The nanobody covers a mostly loop-built surface of high-potential iron-sulfur protein, comprising a stretch in the latter half of the chain, the C-terminal tail and a neighboring helical patch.

Target sequence: MKTSRRHFLMLSVGMSSSLMLSRIAFADTADTLSEADPKAQAVGYKEDASMVDKAKFPAYTAGQTCANCSLFQGKATDTYGGCTLFGDKQVAARGWCSSYSNM

Starting nanobody: EVQLVESGGGLVQPGGSLRLSCAASGFPIDDYTISWVRQAPGKGLEWIGRINMGGNPNYNPSLESLVTISRDNSKNTLYLQMNSLRAEDTATYYCARPDVTELGYGGYHASYVWGQGTTVTVSS

Predicted structure:
């Protein structure tokens, strides 16, 4: 069972049976993109752009994130959102990959 | 065939407003991020903004107060509304769609499908 990071924080605060009933209502198994996923590794995806290895990815510039990438499908305020490269997986808005485009 | 066709350009007086259109064919316009970009005579490309698949726009911060991007999925058309036009807004305006392809070995890159452009001249 997977919970979004927003729902994880709510679960940590709530700890009540009524919050658990809310979680049961969502049966979608769609996940955040794992950094270990082979496609994520092929483009150097990090959930936190500050962890990008600049020696391996010298084109990375501070300030580039999924939140301002043209392939990001979420709102500017979302913590996670869809990405054109990764189908049903969610990418971290603060993340980055080598396919970054700001156009 | 995938195509983007811009229209609505022309001569406009300073302080005026203009709405440009980008008609898409060969794909649903809400399946892609679509961008507006302009090129003033003798200058490089300047990104204006984009609208993503979910309809969420993002703008060049220097233009954000002057432009609005919208789309009408039933007409498969993207719009750029421009207000308070100035001489420096004279440019050819393009829409562009990502053409994301796999690079082999598990990589990806984005090239773009471009329209032919529509020219806006801001002059008294």
């Amino acid at each position: 069972m997977k919970t979004s990071r927003r729902h994880f924080l709510m679960l940590s605060v709530g700890m009540s049976s009524s919050l658990m009933l809310s979680r049961i209502a969502f049966a979608d198994t769609a996940d955040t993109l794992s950094e270990a996923d082979p496609k994520a590794q092929a483009v150097g995806y990090k959930e936190d752009a500050s962890m990008v290895d600049k020696a391996k990815f010298p084109a990375y510039t501070a300030g580039q994130t999924c939140a301002n990438c043209s392939l990001f499908q979420g709102k500017a305020t979302d913590t996670y959102g869809g990405c054109t490269l990764f189908g049903d997986k969610q990418v971290a808005a603060r993340g980055w990959c080598s396919s970054y485009s700001n156009m | 065939e995938v195509q983007l066709v811009e229209s609505g350009g022309g001569l406009v007086q300073p302080g005026g407003s203009l709405r440009l259109s980008c008609a898409a064919s060969g794909f649903p316009i809400d399946d892609y991020t679509i961008s507006w970009v302009r090129q003033a005579p003798g200058k490089g490309l300047e990104w204006i903004g984009r609208i993503n698949m979910g309809g969420n726009p993002n703008y060049n911060p220097s233009l954000e107060s002057l432009v609005t991007i919208s789309r009408d999925n039933s007409k498969n058309t993207l719009y750029l509304q421009m207000n308070s036009l100035r001489a420096e807004d004279t440019a050819t305006y393009y829409c562009a769609r990502p053409d994301v392809t796999e690079l082999g070995y598990g990589g990806y890159h984005a090239s773009y499908v471009w329209g032919q452009g529509t020219t806006v001249t801001v002059s008294s």

All structures here are computed, and every gain, loss or lack of effect is likewise an estimate, not a measurement. Residues are numbered sequentially along each chain, not by an antibody scheme. Each candidate is made by mutating the incumbent, the best nanobody so far, and is compared with it.

Candidate 1 changes N to H at position 58, a CDR2 site with no stable target contact. Predicted binding is essentially unchanged, and the starting design stays. The histidine rests against target A76, apparently to little effect.

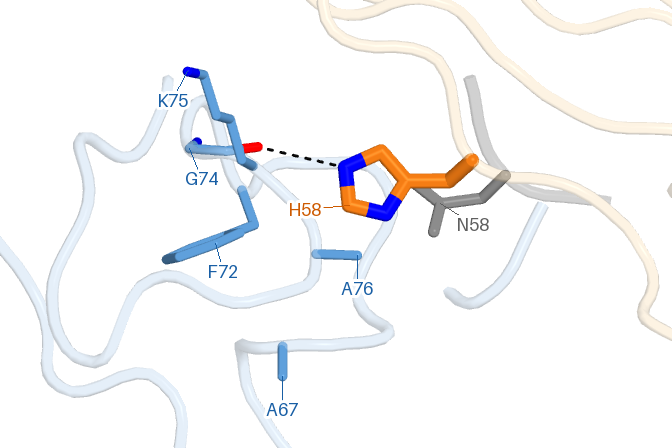
N to H at position 58, with the old side chain gray, the new one orange and target residues, including K75 and A76, blue. The close-ups each come from a single predicted structure, whose polar contacts are dashed; the text counts only contacts that most of the models share.

Candidate 2 combines N to Y at position 52 with N to Q at position 56, both in CDR2. N52 hydrogen-bonds to the backbone of target F72, Q73 and G74, while N56 lies against target K75. The calculation disfavors the pair. No reliable complex emerges, possibly because tyrosine cannot reproduce the compact amide's bonds, though either mutation could be responsible.

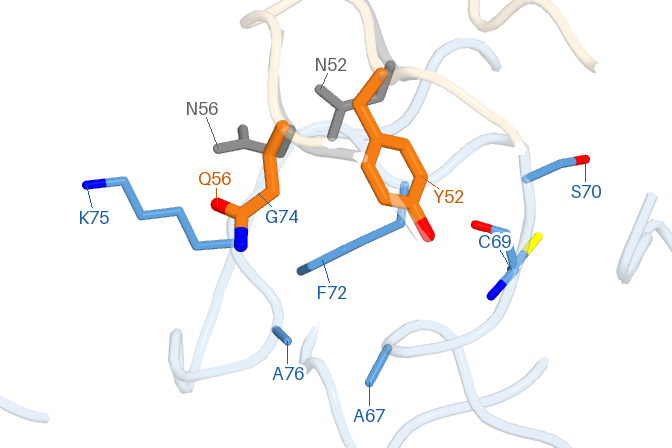
N to Y at position 52 and N to Q at position 56, near target F72, G74 and K75.

Candidate 3 changes G to N at position 54, where the CDR2 glycine makes no persistent contact. The modelled interaction is about as strong as before, so the mutation is not kept. The asparagine bonds to the backbone of target Q73, a gain perhaps offset by the cost of shedding water.

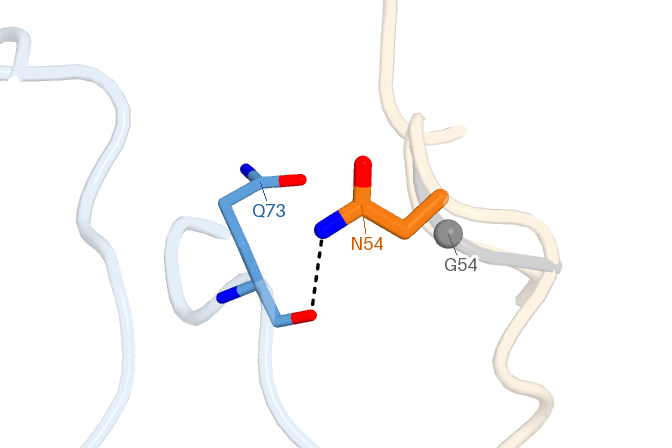
G to N at position 54, beside target Q73.

Candidate 4 pairs T to I at position 33 in CDR1 with G to P at position 107 in CDR3. T33 sits against target S70 and hydrogen-bonds to its backbone, and G107 grazes target A42 and V43. Predicted binding is greatly reduced. The nanobody cannot be placed with confidence; losing the hydroxyl, stiffening the loop or both may be to blame.

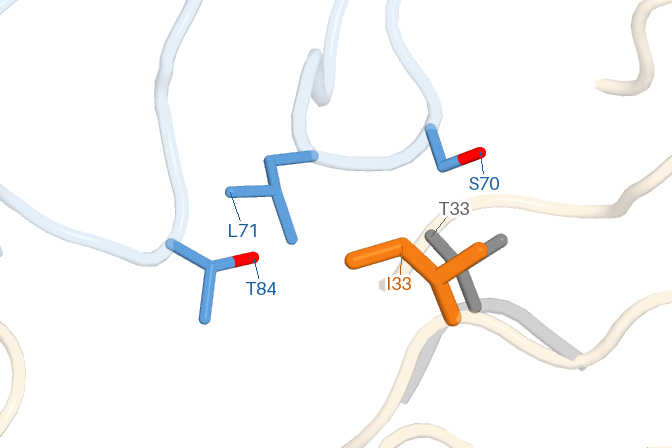
T to I at position 33, with target S70, L71 and T84.

Candidate 5 changes A to L at position 110, a CDR3 site without a steady partner. The calculation strongly favors it, and it becomes the incumbent. The leucine only brushes target L71, S99 and S101, but binder E102 gains a salt bridge to target K39, and binder Y108 now meets target V43 and bonds to the backbone of target L85. The larger side chain may help seat the whole loop.

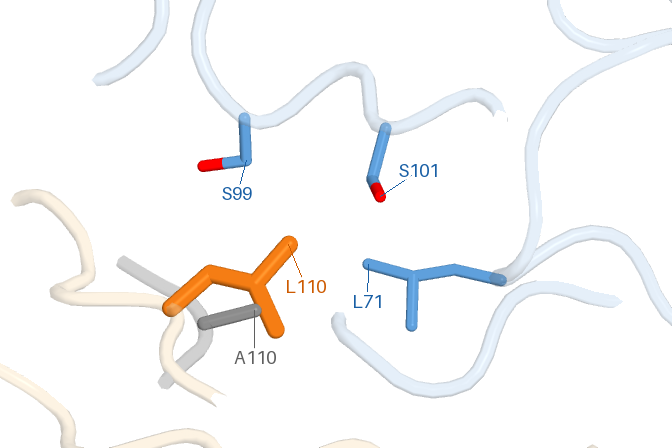
A to L at position 110, with target L71, S99 and S101.

Candidate 6 adds M to Q at position 53 in CDR2 and Y to I at position 112 in CDR3. M53 leans on target Q73 and bonds to it through its own backbone; Y112 hydrogen-bonds to target S101 and contacts target M103. The modelled interaction gets weaker. Q53 still bonds to target Q73 and I112 still touches target M103, while binder P98 shifts from target L71 to M103. The lost S101 bond is a plausible cause, though the mutations are not separated.

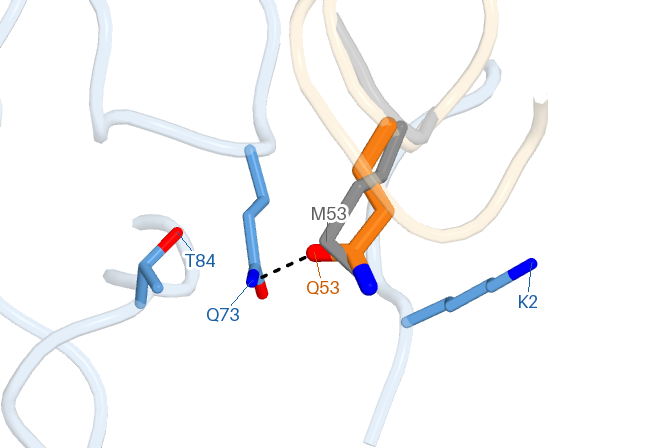
M to Q at position 53, near target Q73 and T84.

Candidate 7 changes S to L at position 35 in CDR1. The serine adjoins the target's terminal residue, M103, and hydrogen-bonds to its backbone. This is predicted to diminish binding sharply. No dependable binding mode results, probably because leucine both removes the bond and crowds the tail.

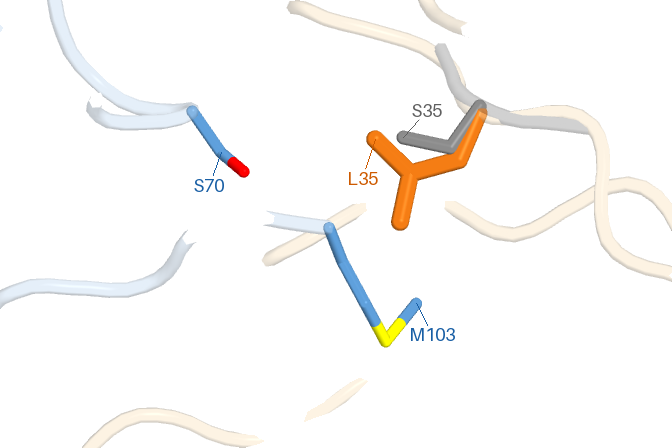
S to L at position 35, with target S70 and M103.

Candidate 8 changes N to T at position 52, replacing the amide that holds the target backbone from F72 to G74. Predicted binding falls steeply. The arrangement of the complex becomes uncertain, suggesting that a shorter, branched side chain cannot span those backbone groups despite being polar.

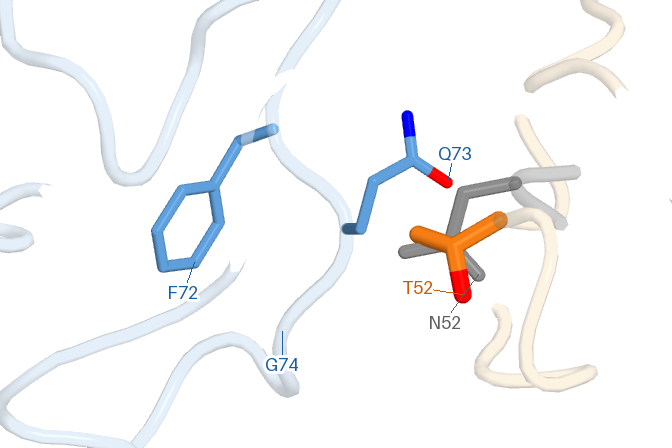
N to T at position 52, facing target F72, Q73 and G74.

Candidate 9 carries T to Y at position 33 and G to L at position 107. The threonine bonds to target S70, and the glycine skims target A42 and V43. The pair is heavily disfavored by the calculation. There is no trustworthy structure to inspect, but added bulk at either site could obstruct close approach.

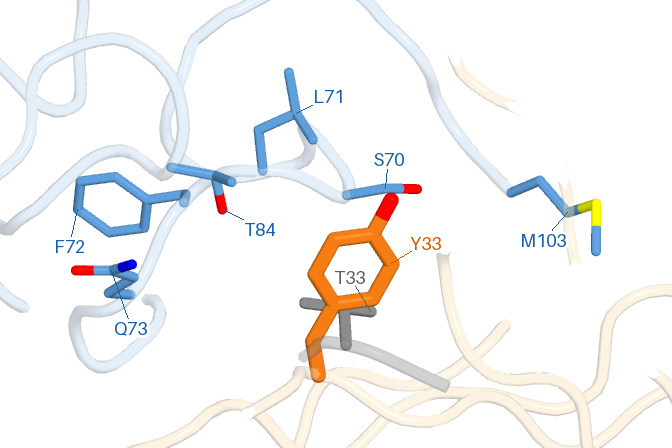
T to Y at position 33, among target S70, L71, F72 and Q73.

Candidate 10 joins M to I at position 53 with N to A at position 58. M53 engages target Q73, and in this incumbent N58 lightly touches target A76. The modelled interaction becomes much weaker. I53 keeps the Q73 contacts, whereas A58 has no steady partner. Binder R50 loses its bonds to the backbone of target N68 and N102, and binder T33 loses its packing against target S70, so the damage may be indirect.

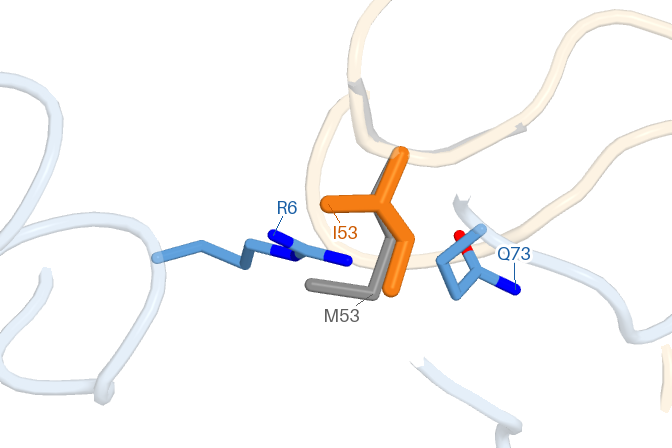
M to I at position 53, with target R6 and Q73.

Candidate 11 changes S to Y at position 35 and G to S at position 54. S35 bonds to target M103, while G54 just reaches target Q73. A large drop in binding is predicted. The complex is poorly defined, as with leucine at position 35, which points to crowding there without clearing the other mutation.

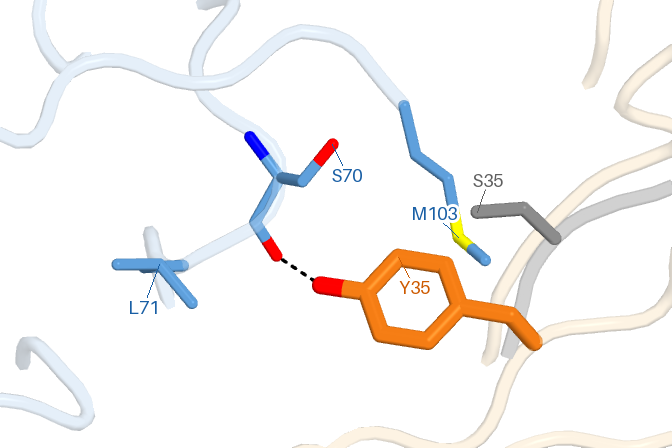
S to Y at position 35, with target S70, L71 and M103.

Candidate 12 makes only G to L at position 107, where glycine grazes the target helix at A42 and V43. Computed binding is much reduced. Leucine finds no lasting contact, so the loop may depend on glycine's small size or backbone freedom. This mutation could by itself account for the loss in candidate 9.

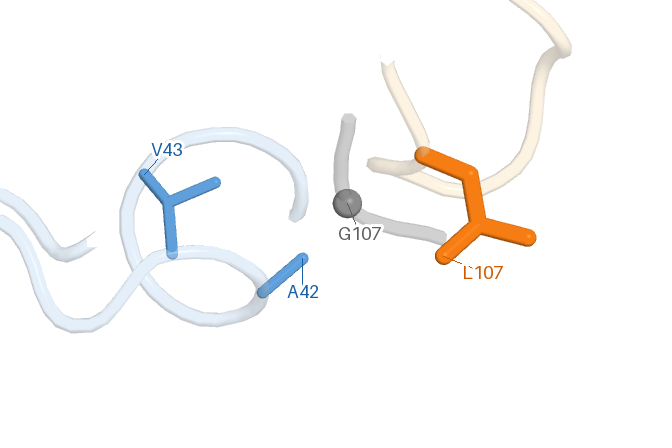
G to L at position 107, beside target A42 and V43.

Candidate 13 alters CDR3 with A to W at position 96 and E to S at position 102. A96 is in faint contact with target M103, and binder E102 forms the salt bridge to target K39. The calculation strongly disfavors the combination. No convincing placement is found; tryptophan may crowd the tail, and serine lacks the charge to pair with lysine.

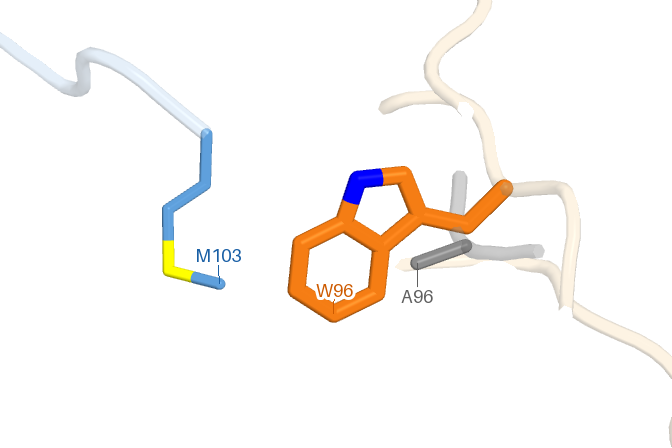
A to W at position 96, next to target M103.

Candidate 14 changes Y to K at position 112, whose tyrosine bonds to target S101 and lies against target M103. The modelled interaction weakens greatly. Its geometry is no longer reliably predicted, plausibly because a flexible, charged chain is a poor substitute for a ring beside methionine.

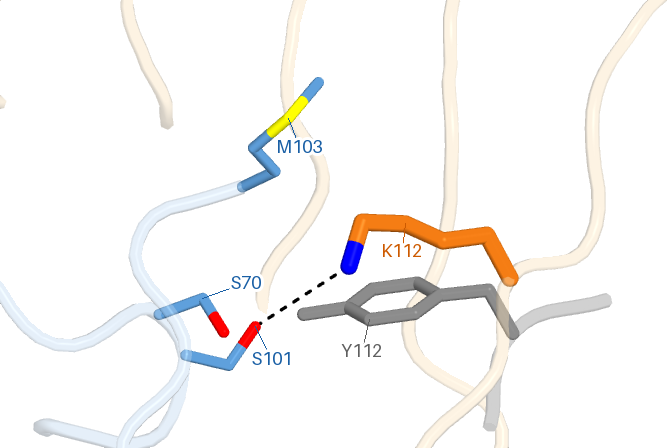
Y to K at position 112, with target S70, S101 and M103.

Candidate 15 changes P to L at position 98, a CDR3 residue resting on target L71. Predicted binding is improved, and L98 joins L110 in the incumbent. The leucine contacts both S70 and L71 of the target. Binder V37 now meets target M103, and binder N56 engages target Q73 and G74. These gains seem to outweigh the loss of binder T33's packing against target S70 and binder R50's bond to target M103.

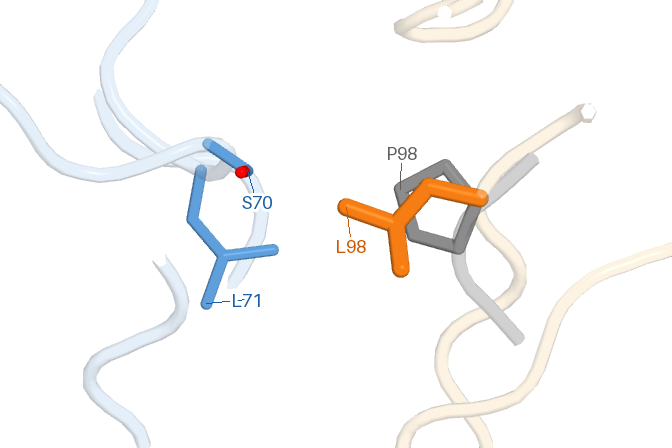
P to L at position 98, with target S70 and L71.

Candidate 16 combines G to N at position 54 with N to F at position 58. G54 makes marginal contact with target Q73, as N58 does with target A67 and A76. The pair is predicted to boost binding and is kept. N54 bonds to the backbone of target Q73, and F58 settles against target A76. Binder R50 gains a bond to the backbone of target C69, while binder Y108 loses its bond to target L85. A nonpolar ring may suit A76, but credit cannot be assigned, since N54 alone was neutral only in an earlier background and F58 is never tested alone.

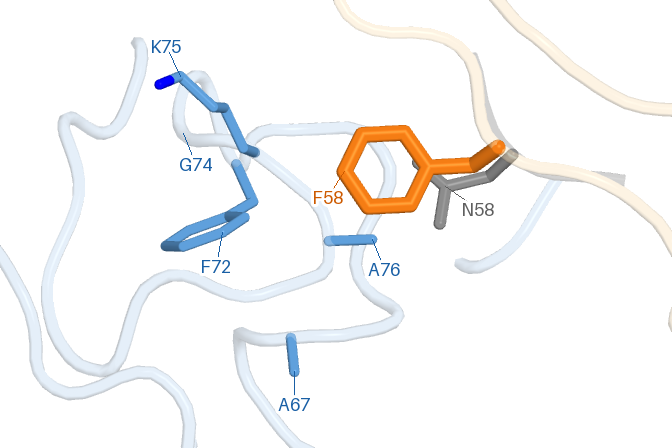
N to F at position 58, near target A67, K75 and A76.

Candidate 16 is the best design overall. It carries N54, F58, L98 and L110, gives a confidently modelled interface, and is predicted to bind far better than the start.

Final nanobody: EVQLVESGGGLVQPGGSLRLSCAASGFPIDDYTISWVRQAPGKGLEWIGRINMNGNPFYNPSLESLVTISRDNSKNTLYLQMNSLRAEDTATYYCARLDVTELGYGGYHLSYVWGQGTTVTVSS

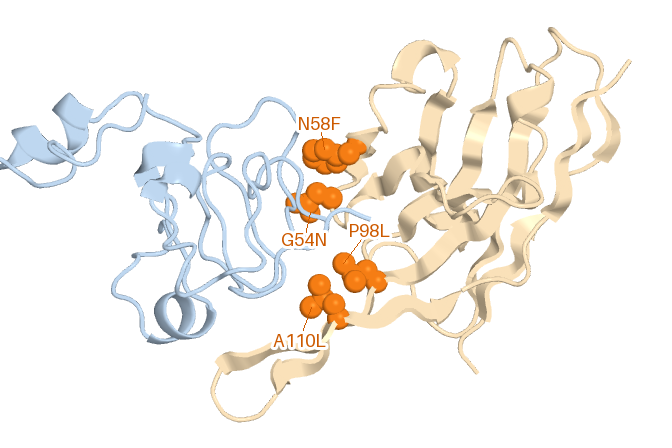
The final complex, with the target pale blue, the nanobody pale orange and side chains that differ from the start as orange spheres.

The predictions favor a binder that hydrogen-bonds to the target backbone between N68 and G74, using binder T33, R50, N52, N54 and N56, with the clearest evidence for asparagine at position 52. Target M103 is best accommodated by the binder's small, polar S35, surrounded by V37, W47, W114 and Y112, whose tyrosine side chain also bonds to target S101. Leucines at binder positions 98 and 110 suit the target's S70 and L71, binder Y108 covers target V43 and L85, and binder F58, alongside N54, fits against target A76. The calculations argue against bulk at binder position 35 and against replacing N52, G107 or Y112. Larger residues at positions 33 and 96, replacement of M53 and loss of the charge at E102 also look unfavorable, though each is seen only together with another mutation.